# Stepwise changes to a minibinder against a PTS EIIA domain protein

The target is a PTS EIIA type-2 domain-containing protein from Chromatiales.

Target sequence: MNIAELFPLQHILIDEVYQSRKRVLEVLAGLLADDQLGGQSATHIYEILIERERLGCTAIGHGIAIPHGRDSETLRPRGALIRLTEGIDFGASDNEPVNLIIGFIVPEECPEAHLMVLGSLAEHLSSPDDRDAIMQAQSPERVRNLLIEWLHDPPAADAE

Starting binder: GPEEEIRRILRRMAREDRTARSYVRGVRELRKIARRFGITFREIAAAYDRLPSRHRVALALLLAAVFMYDR

This is the structural model for those sequences.
């Protein structure tokens, strides 16, 4: 999987100000629907994200939420990242405001090989230093380069 | 039973894990049990919500993987 295509620079917004979970999910859906090929409407993607949220909030602690969904018309996985200057209420069970949103839309038939990418994301987001690096990055380009560095790589994880 | 196996996997991941390898192993095991016993995502999410460590990043991304790559 090409991580630079998973997180195009245009899908990374930092220093944003929104006041509600609904508005953030609308913006996120617009980014994930922003596509040169195989297009889906932002409304369609928003509905997918909301349907997943109704099954359980995607806030994961540490001010992070990971909205996601599957879409039958999506040809390859797509991601987006929104960093907010102030956290918003995302419905997190720890009552911590969310200020980092990392969203995904994937095809209905998606290779299991993509699990290593999600595993690498889990590994890095578990690290306080890596969370701080994302939150302190001063440009969308720096954020994207961190994601490429973190997620570009499967071989070492299977070396046992 | 199958609910206890799901909880065992979730507790192991809450306890052990910070590597991509252990994340992938947990996802594969959970999907295998869920398919074998007809367990729904809603049931897995309910088991997740009852864990004291439900805020751990690896567990939350495990739910995302199960939702995105399983039916």
């Amino acid at each position: 999987m090409n991580i630079a295509e998973l997180f195009p620079l245009q899908h990374i917004l930092i220093d944003e100000v929104y006041q509600s979970r609904k508005r953030v999910l609308e913006v996120l859906a617009g980014l994930l629907a922003d596509d040169q090929l195989g297009g889906q409407s932002a409304t369609h993607i928003y509905e997918i994200l909301i349907e997943r949220e109704r099954l359980g909030c995607t806030a994961i602690g540490h001010g992070i939420a990971i909205p996601h969904g599957r879409d039958s018309e999506t040809l390859r996985p797509r991601g987006a990242l929104i960093r907010l200057t102030e956290g918003i209420d995302f419905g997190a069970s720890d009552n911590e405001p969310v200020n980092l949103i990392i969203g995904f839309i994937v095809p209905e038939e998606c290779p299991e090989a993509h699990l290593m990418v999600l595993g690498s994301l889990a590994e890095h987001l578990s690290s306080p230093d890596d969370r701080d690096a994302i939150m302190q990055a001063q440009s969308p380009e720096r954020v994207r380069n961190l994601l490429i560095e973190w997620l570009h790589d499967p071989p070492a994880a299977d070396a046992e | 039973g199958p609910e206890e196996e799901i909880r065992r996997i979730l507790r192991r991941m809450a306890r052990e894990d910070r590597t991509a390898r252990s994340y992938v192993r947990g996802v594969r095991e959970l999907r295998k049990i869920a398919r074998r016993f007809g367990i729904t995502f809603r049931e897995i999410a309910a088991a997740y919500d009852r864990l004291p460590s439900r805020h751990r990043v690896a567990l939350a991304l495990l739910l995302a993987a199960v939702f995105m790559y399983d039916r």

All structures and binding outcomes here are computed predictions, not measurements.

## Round 1: F41L

F41L, in binder helix 3, is predicted to bind worse than the starting design, our first reference. F41 rests against target R52 and L55, and the variant has no reliable placement. Leucine keeps the hydrophobic character but probably cannot match the ring's reach and flat face.

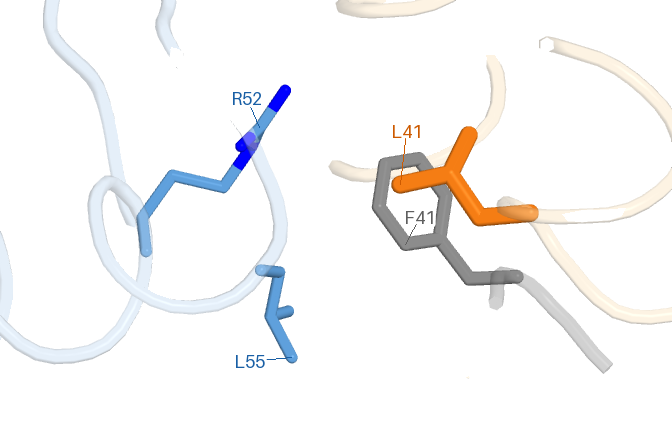
F41L beside target R52 and L55, with the old side chain gray, the new one orange and target residues blue. Each close-up shows one of several predicted models, with close polar atoms joined by dashes; the text goes by what most predictions agree on, which may be fewer bonds.

## Round 2: R28F and Y69N

Together, R28F and Y69N are far inferior by the score. In the reference, R28 on helix 2 forms a salt bridge with target E112, while Y69 on helix 4 lies against target C110 and L115. The replacements remove a charge and a broad aromatic surface. Either loss could explain why the complex becomes uncertain.

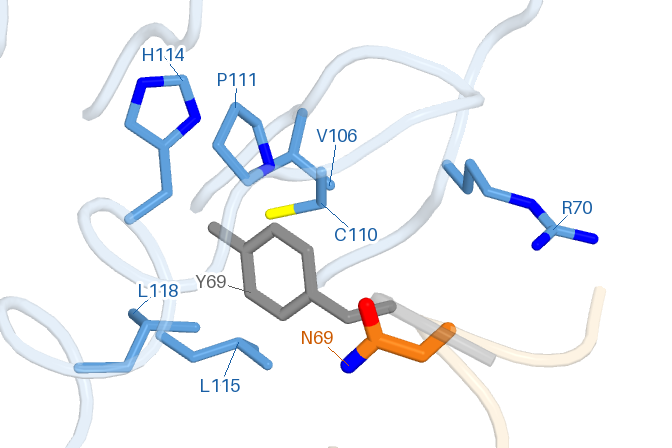
Y69N with nearby target residues, including C110, H114, L115 and L118.

## Round 3: Y23L and V24I

With Y23L and V24I in helix 2, predicted binding is much worse. Y23 covers target L118, G119 and A122, and V24 meets target L115 and M116. Both replacements are hydrophobic, yet no dependable binding mode emerges. Shape probably matters here, though we cannot tell which change is responsible.

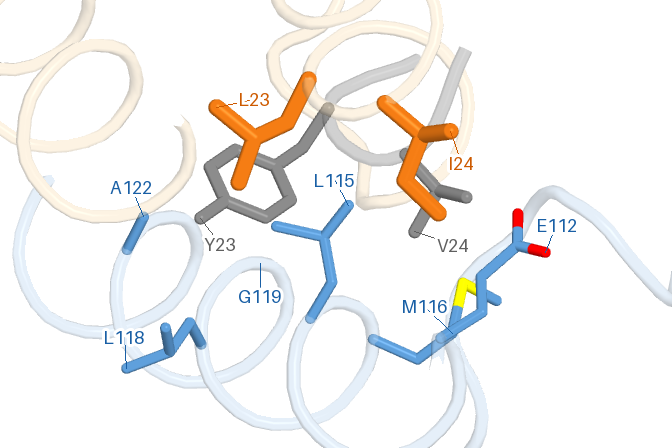
Y23L and V24I facing target L115, M116, L118, G119 and A122.

## Round 4: L63M and Y69R

The helix 4 pair L63M and Y69R is predicted to bind far worse. L63 only grazes target R52, whereas Y69 contacts target C110 and L115. The variant's placement is unresolved. As in round 2, a polar side chain may suit Y69's nonpolar neighbours poorly, but neither round changes it alone.

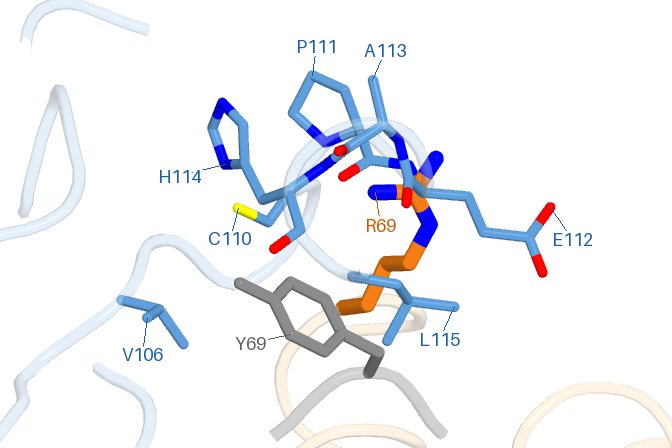
Y69R laid onto the earlier pose, near target C110, H114 and L115.

## Round 5: R54H

By the score, R54H in helix 4 is inferior. Binder R54 has no persistent contact with the target, yet the histidine variant cannot be placed with confidence. The contacts do not explain this result.

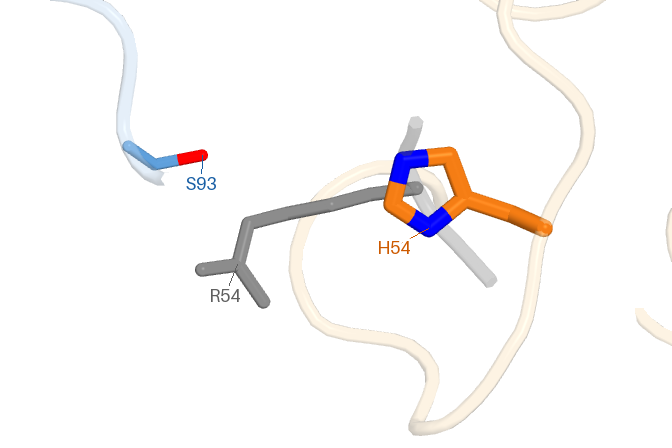
R54H laid onto the earlier pose, near target S93.

## Round 6: A64E

Replacing A64 with glutamate gives much worse predicted binding. This helix 4 alanine sits against target H68, and the variant finds no convincing fit. A spot that suits a methyl group probably lacks room for a longer side chain, and burying a charge would add to the cost.

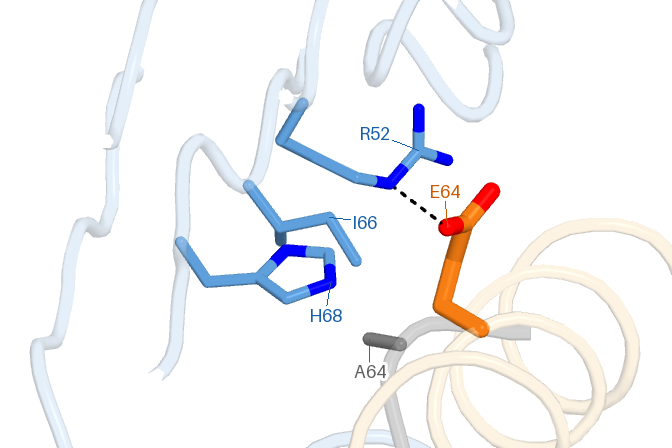
A64E beside target R52, I66 and H68.

## Round 7: R54K and V57I

R54K with V57I, both in helix 4, is predicted to bind about as well as the reference. Position 54 still makes no lasting target contact. V57 touches target I60 and L125; isoleucine keeps I60 but trades L125 for G61 and H62. Binder R21 also gains a salt bridge to target D158, and binder Y69 reaches target H114. These rearrangements bring no net advantage, so the starting design remains the reference.

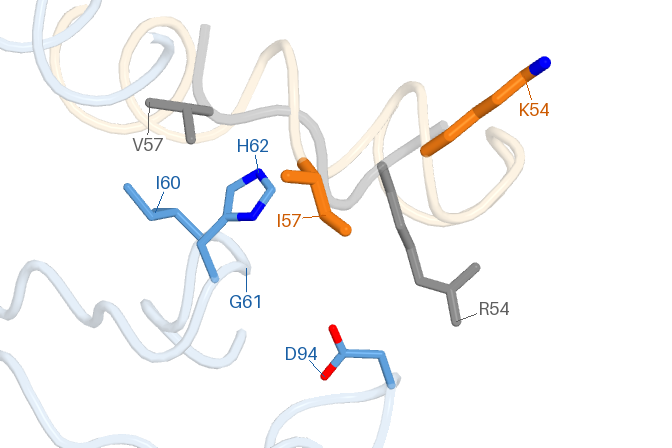
V57I and R54K near target I60, G61, H62 and D94, with the old binder laid onto the new pose.

## Round 8: V24A

V24A proves far inferior by the score, and its binding mode is uncertain. From helix 2, valine's branched side chain reaches target L115 and M116. Trimming it to a methyl group probably leaves that hydrophobic surface poorly covered.

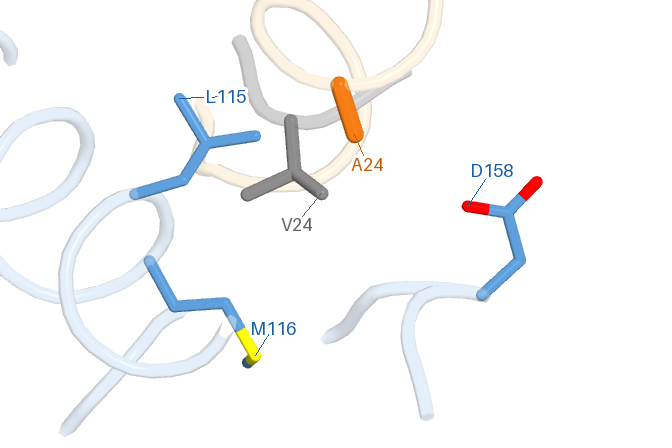
V24A near target L115, M116 and D158.

## Round 9: A20P and Y23F

Combining A20P and Y23F in helix 2 gives a design predicted to bind far better, which becomes the reference. Proline keeps A20's contacts with target M116 and G119 and adds S120, while the backbone hydrogen bond to target E123 disappears. F23 covers the same target residues as tyrosine: L118, G119 and A122. Binder Y69 also gains target H114.

Proline may steady the start of the helix, and dropping tyrosine's hydroxyl may avoid burying a polar group. Neither replacement is tested alone, so the credit belongs to the pair.

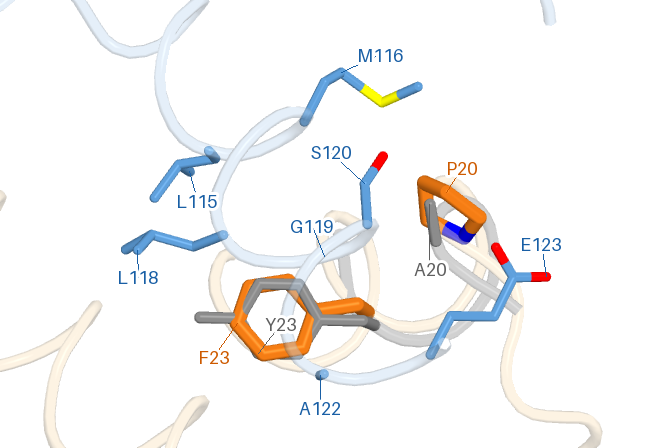
A20P and Y23F against target M116, L118, G119, S120, A122 and E123.

## Round 10: F41P

Against the new reference, F41P is predicted to bind much worse. Phenylalanine engages target R52 and L55, but proline merely brushes L55. Binder Y69 loses target L118, though binder P20 gains target P155. Proline may distort helix 3, and together with round 1 the result suggests that this position needs the large ring.

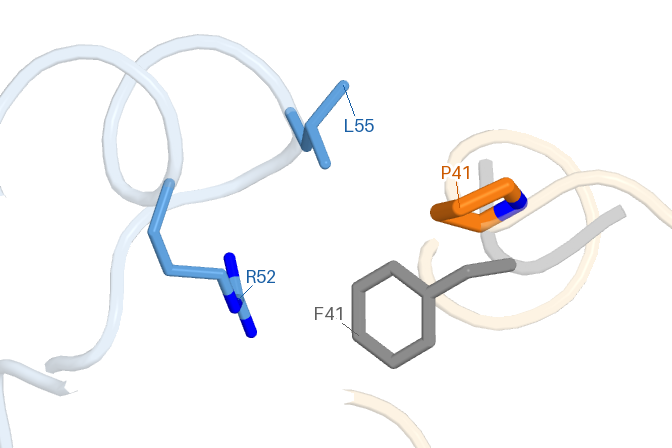
F41P beside target R52 and L55.

## Round 11: A45Q

A45Q, in helix 3, is level with the reference by the score and is not kept. Alanine makes only slight contact with target L55, whereas glutamine hydrogen-bonds to target R52 and touches G56. The new bond may only repay the cost of shedding water and immobilizing a flexible side chain.

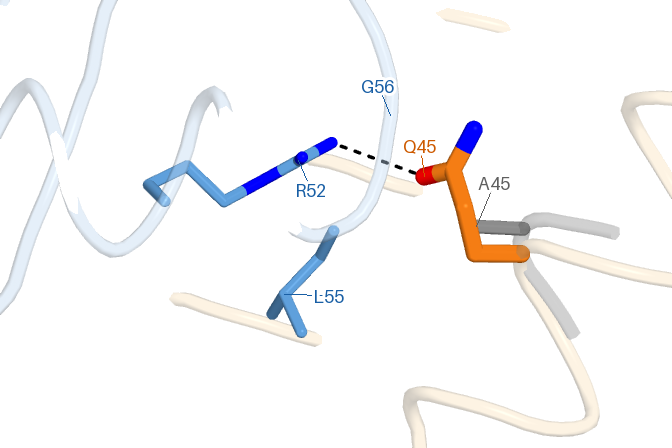
A45Q with target R52, L55 and G56.

## Round 12: P20Y

Predicted binding becomes far worse with P20Y. Tyrosine retains target M116 and reaches P155, but gives up proline's contacts with G119 and S120. Binder V57 also loses target S126. Alanine and proline both sit close to G119, so a bulky ring probably prevents the same close approach of the helices.

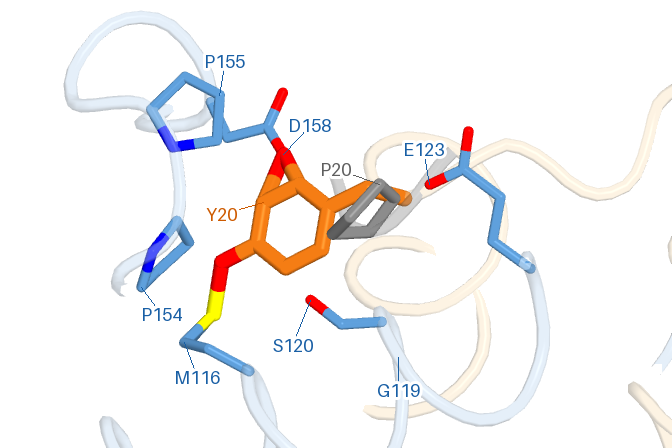
P20Y among target residues including M116, G119, S120 and P155.

## Round 13: R18F and F41L

The variant carrying R18F and F41L is markedly inferior by the score. In a binder loop, R18 only skims target E123 and S126, while phenylalanine settles against A122 and E123. Binder M68 gains a backbone hydrogen bond to target R70. However, L41 holds neither of F41's partners, target R52 and L55. Round 1 makes F41L the likelier cause, leaving R18F's own effect unknown.

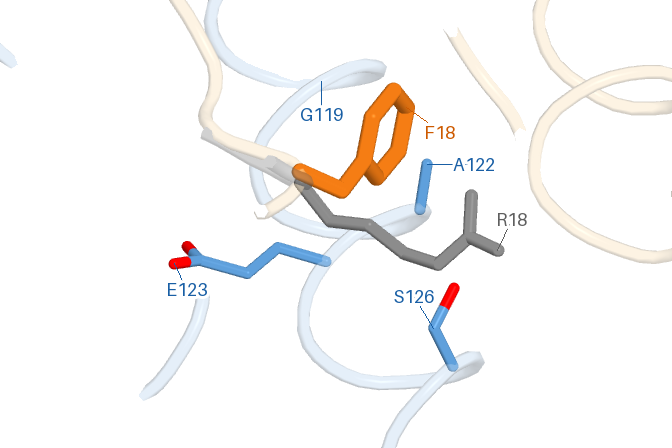
R18F near target G119, A122, E123 and S126.

## Round 14: A58S and A65S

A58S plus A65S in helix 4 is predicted to bind far worse. Before and after, position 58 lightly touches target A122 and S126, and position 65 lightly touches target L115 and L118. Binder Y69 loses target L118. The contacts say little about so large a drop, but serine favors helices less than alanine, and its hydroxyl may be costly in nonpolar surroundings.

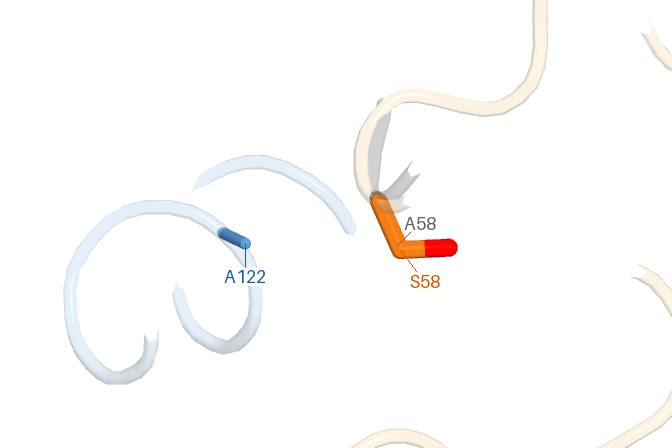
A58S beside target A122.

## Round 15: M68D

The score rates M68D far inferior. Methionine extends from helix 4 to target H68, V106 and L118, whereas aspartate only just reaches target R70. The binder shifts, separating its F23, V57 and A60 from target A122, S126 and I60, respectively. A short, charged side chain apparently cannot replace this hydrophobic anchor.

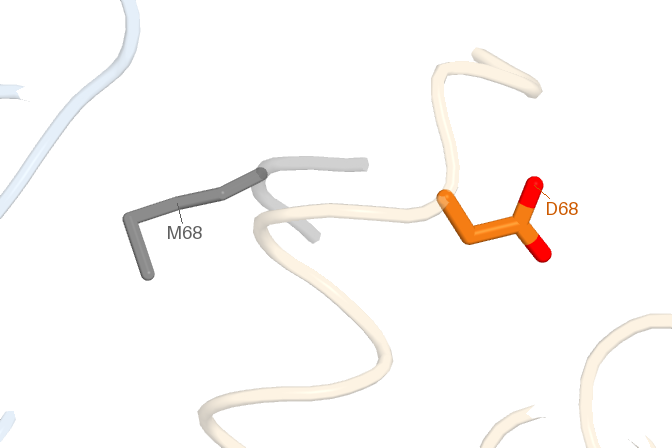
M68D with the old binder laid onto the new pose, and no target residue close enough to be drawn.

## Round 16: A60G

A60G, in helix 4, is predicted to bind better and becomes the reference. Alanine presses against target I60, while glycine only lightly touches I60 and I66. Binder V57 now forms a backbone-to-backbone hydrogen bond with target I60, although it loses target S126, and binder D70 loses its backbone hydrogen bond to target R70. Removing the methyl group probably lets the backbones approach, outweighing glycine's usual cost in a helix.

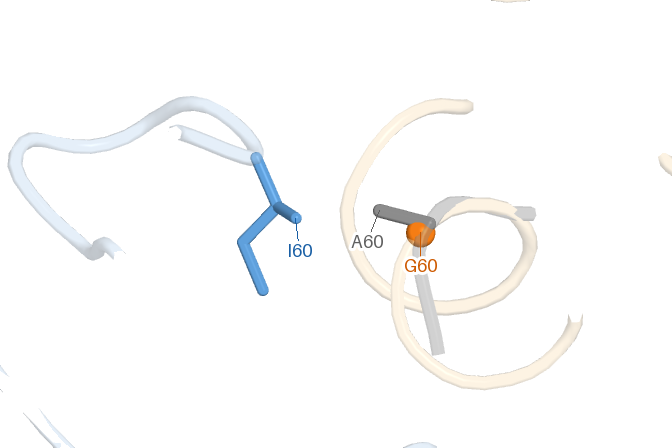
A60G beside target I60.

## Round 17: R28Y

R28Y leaves predicted binding essentially unchanged and is not carried forward. The salt bridge from helix 2 to target E112 becomes a hydrogen bond, and the ring lies against E112 and L115. Binder D70 regains its bond to target R70, and binder R71 forms a salt bridge with target E109. A positive charge at position 28 thus seems dispensable when other contacts compensate.

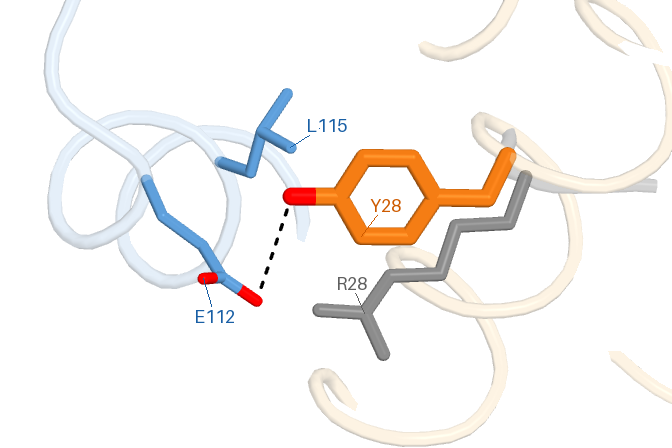
R28Y with target E112 and L115.

## Round 18: V24I and A65R

V24I with A65R is far inferior by the score, and the model cannot settle on a complex. V24 in helix 2 meets target L115 and M116, while A65 in helix 4 sits just within reach of target L115 and L118. Isoleucine could crowd its site, and arginine brings bulk and charge near the leucines. As in round 3, V24I's own effect is not isolated.

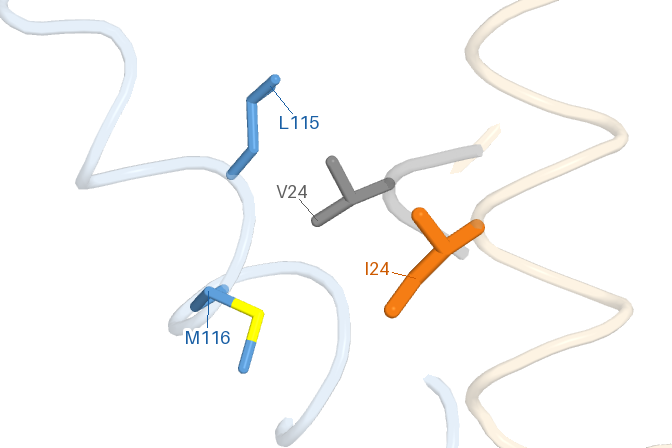
V24I laid onto the earlier pose, beside target L115 and M116.

## The final design

The best design comes from round 16 and carries A20P, Y23F and A60G. It is predicted to bind far better than the starting binder, with a confidently modelled interface.

Final binder: GPEEEIRRILRRMAREDRTPRSFVRGVRELRKIARRFGITFREIAAAYDRLPSRHRVALGLLLAAVFMYDR

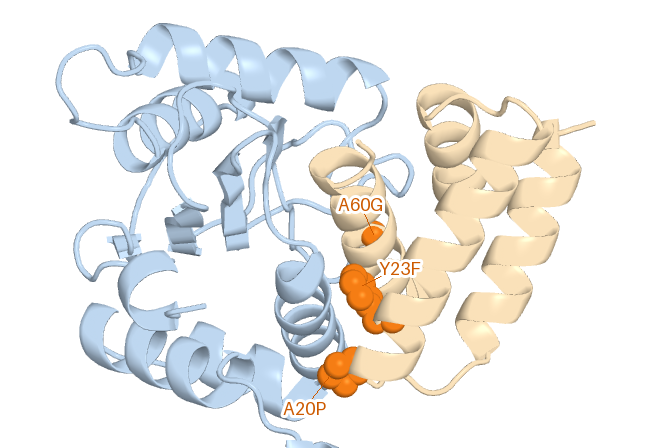
The final complex, with the target pale blue, the binder pale orange and side chains that differ from the start as orange spheres.

## What this target wants from a binder

The predictions favor closely fitted hydrophobic side chains along the target helix running from L115 to A122. Binder helix 2 supplies a compact P20, an aromatic F23, and valines at 24 and 27. Helix 4 adds L61, the long nonpolar M68, and Y69. Beside this patch, binder R28 and R31 pair with target E112, and tyrosine does about as well at 28.

Across target R52, L55 and H68, the models favor the rings of binder F41 and F67, the latter untested, with a small A64 against H68. At target I60, they favor glycine at binder position 60, alongside a backbone hydrogen bond from V57.

The predictions argue against bulk at binder position 20, shrinking V24, leucine or proline at 41, acidic side chains at 64 or 68, and histidine at 54. Polar replacements at 58, 65 and 69 also look unfavorable, though they appear only in paired changes. Overall, the models favor a close fit over simply adding contacts.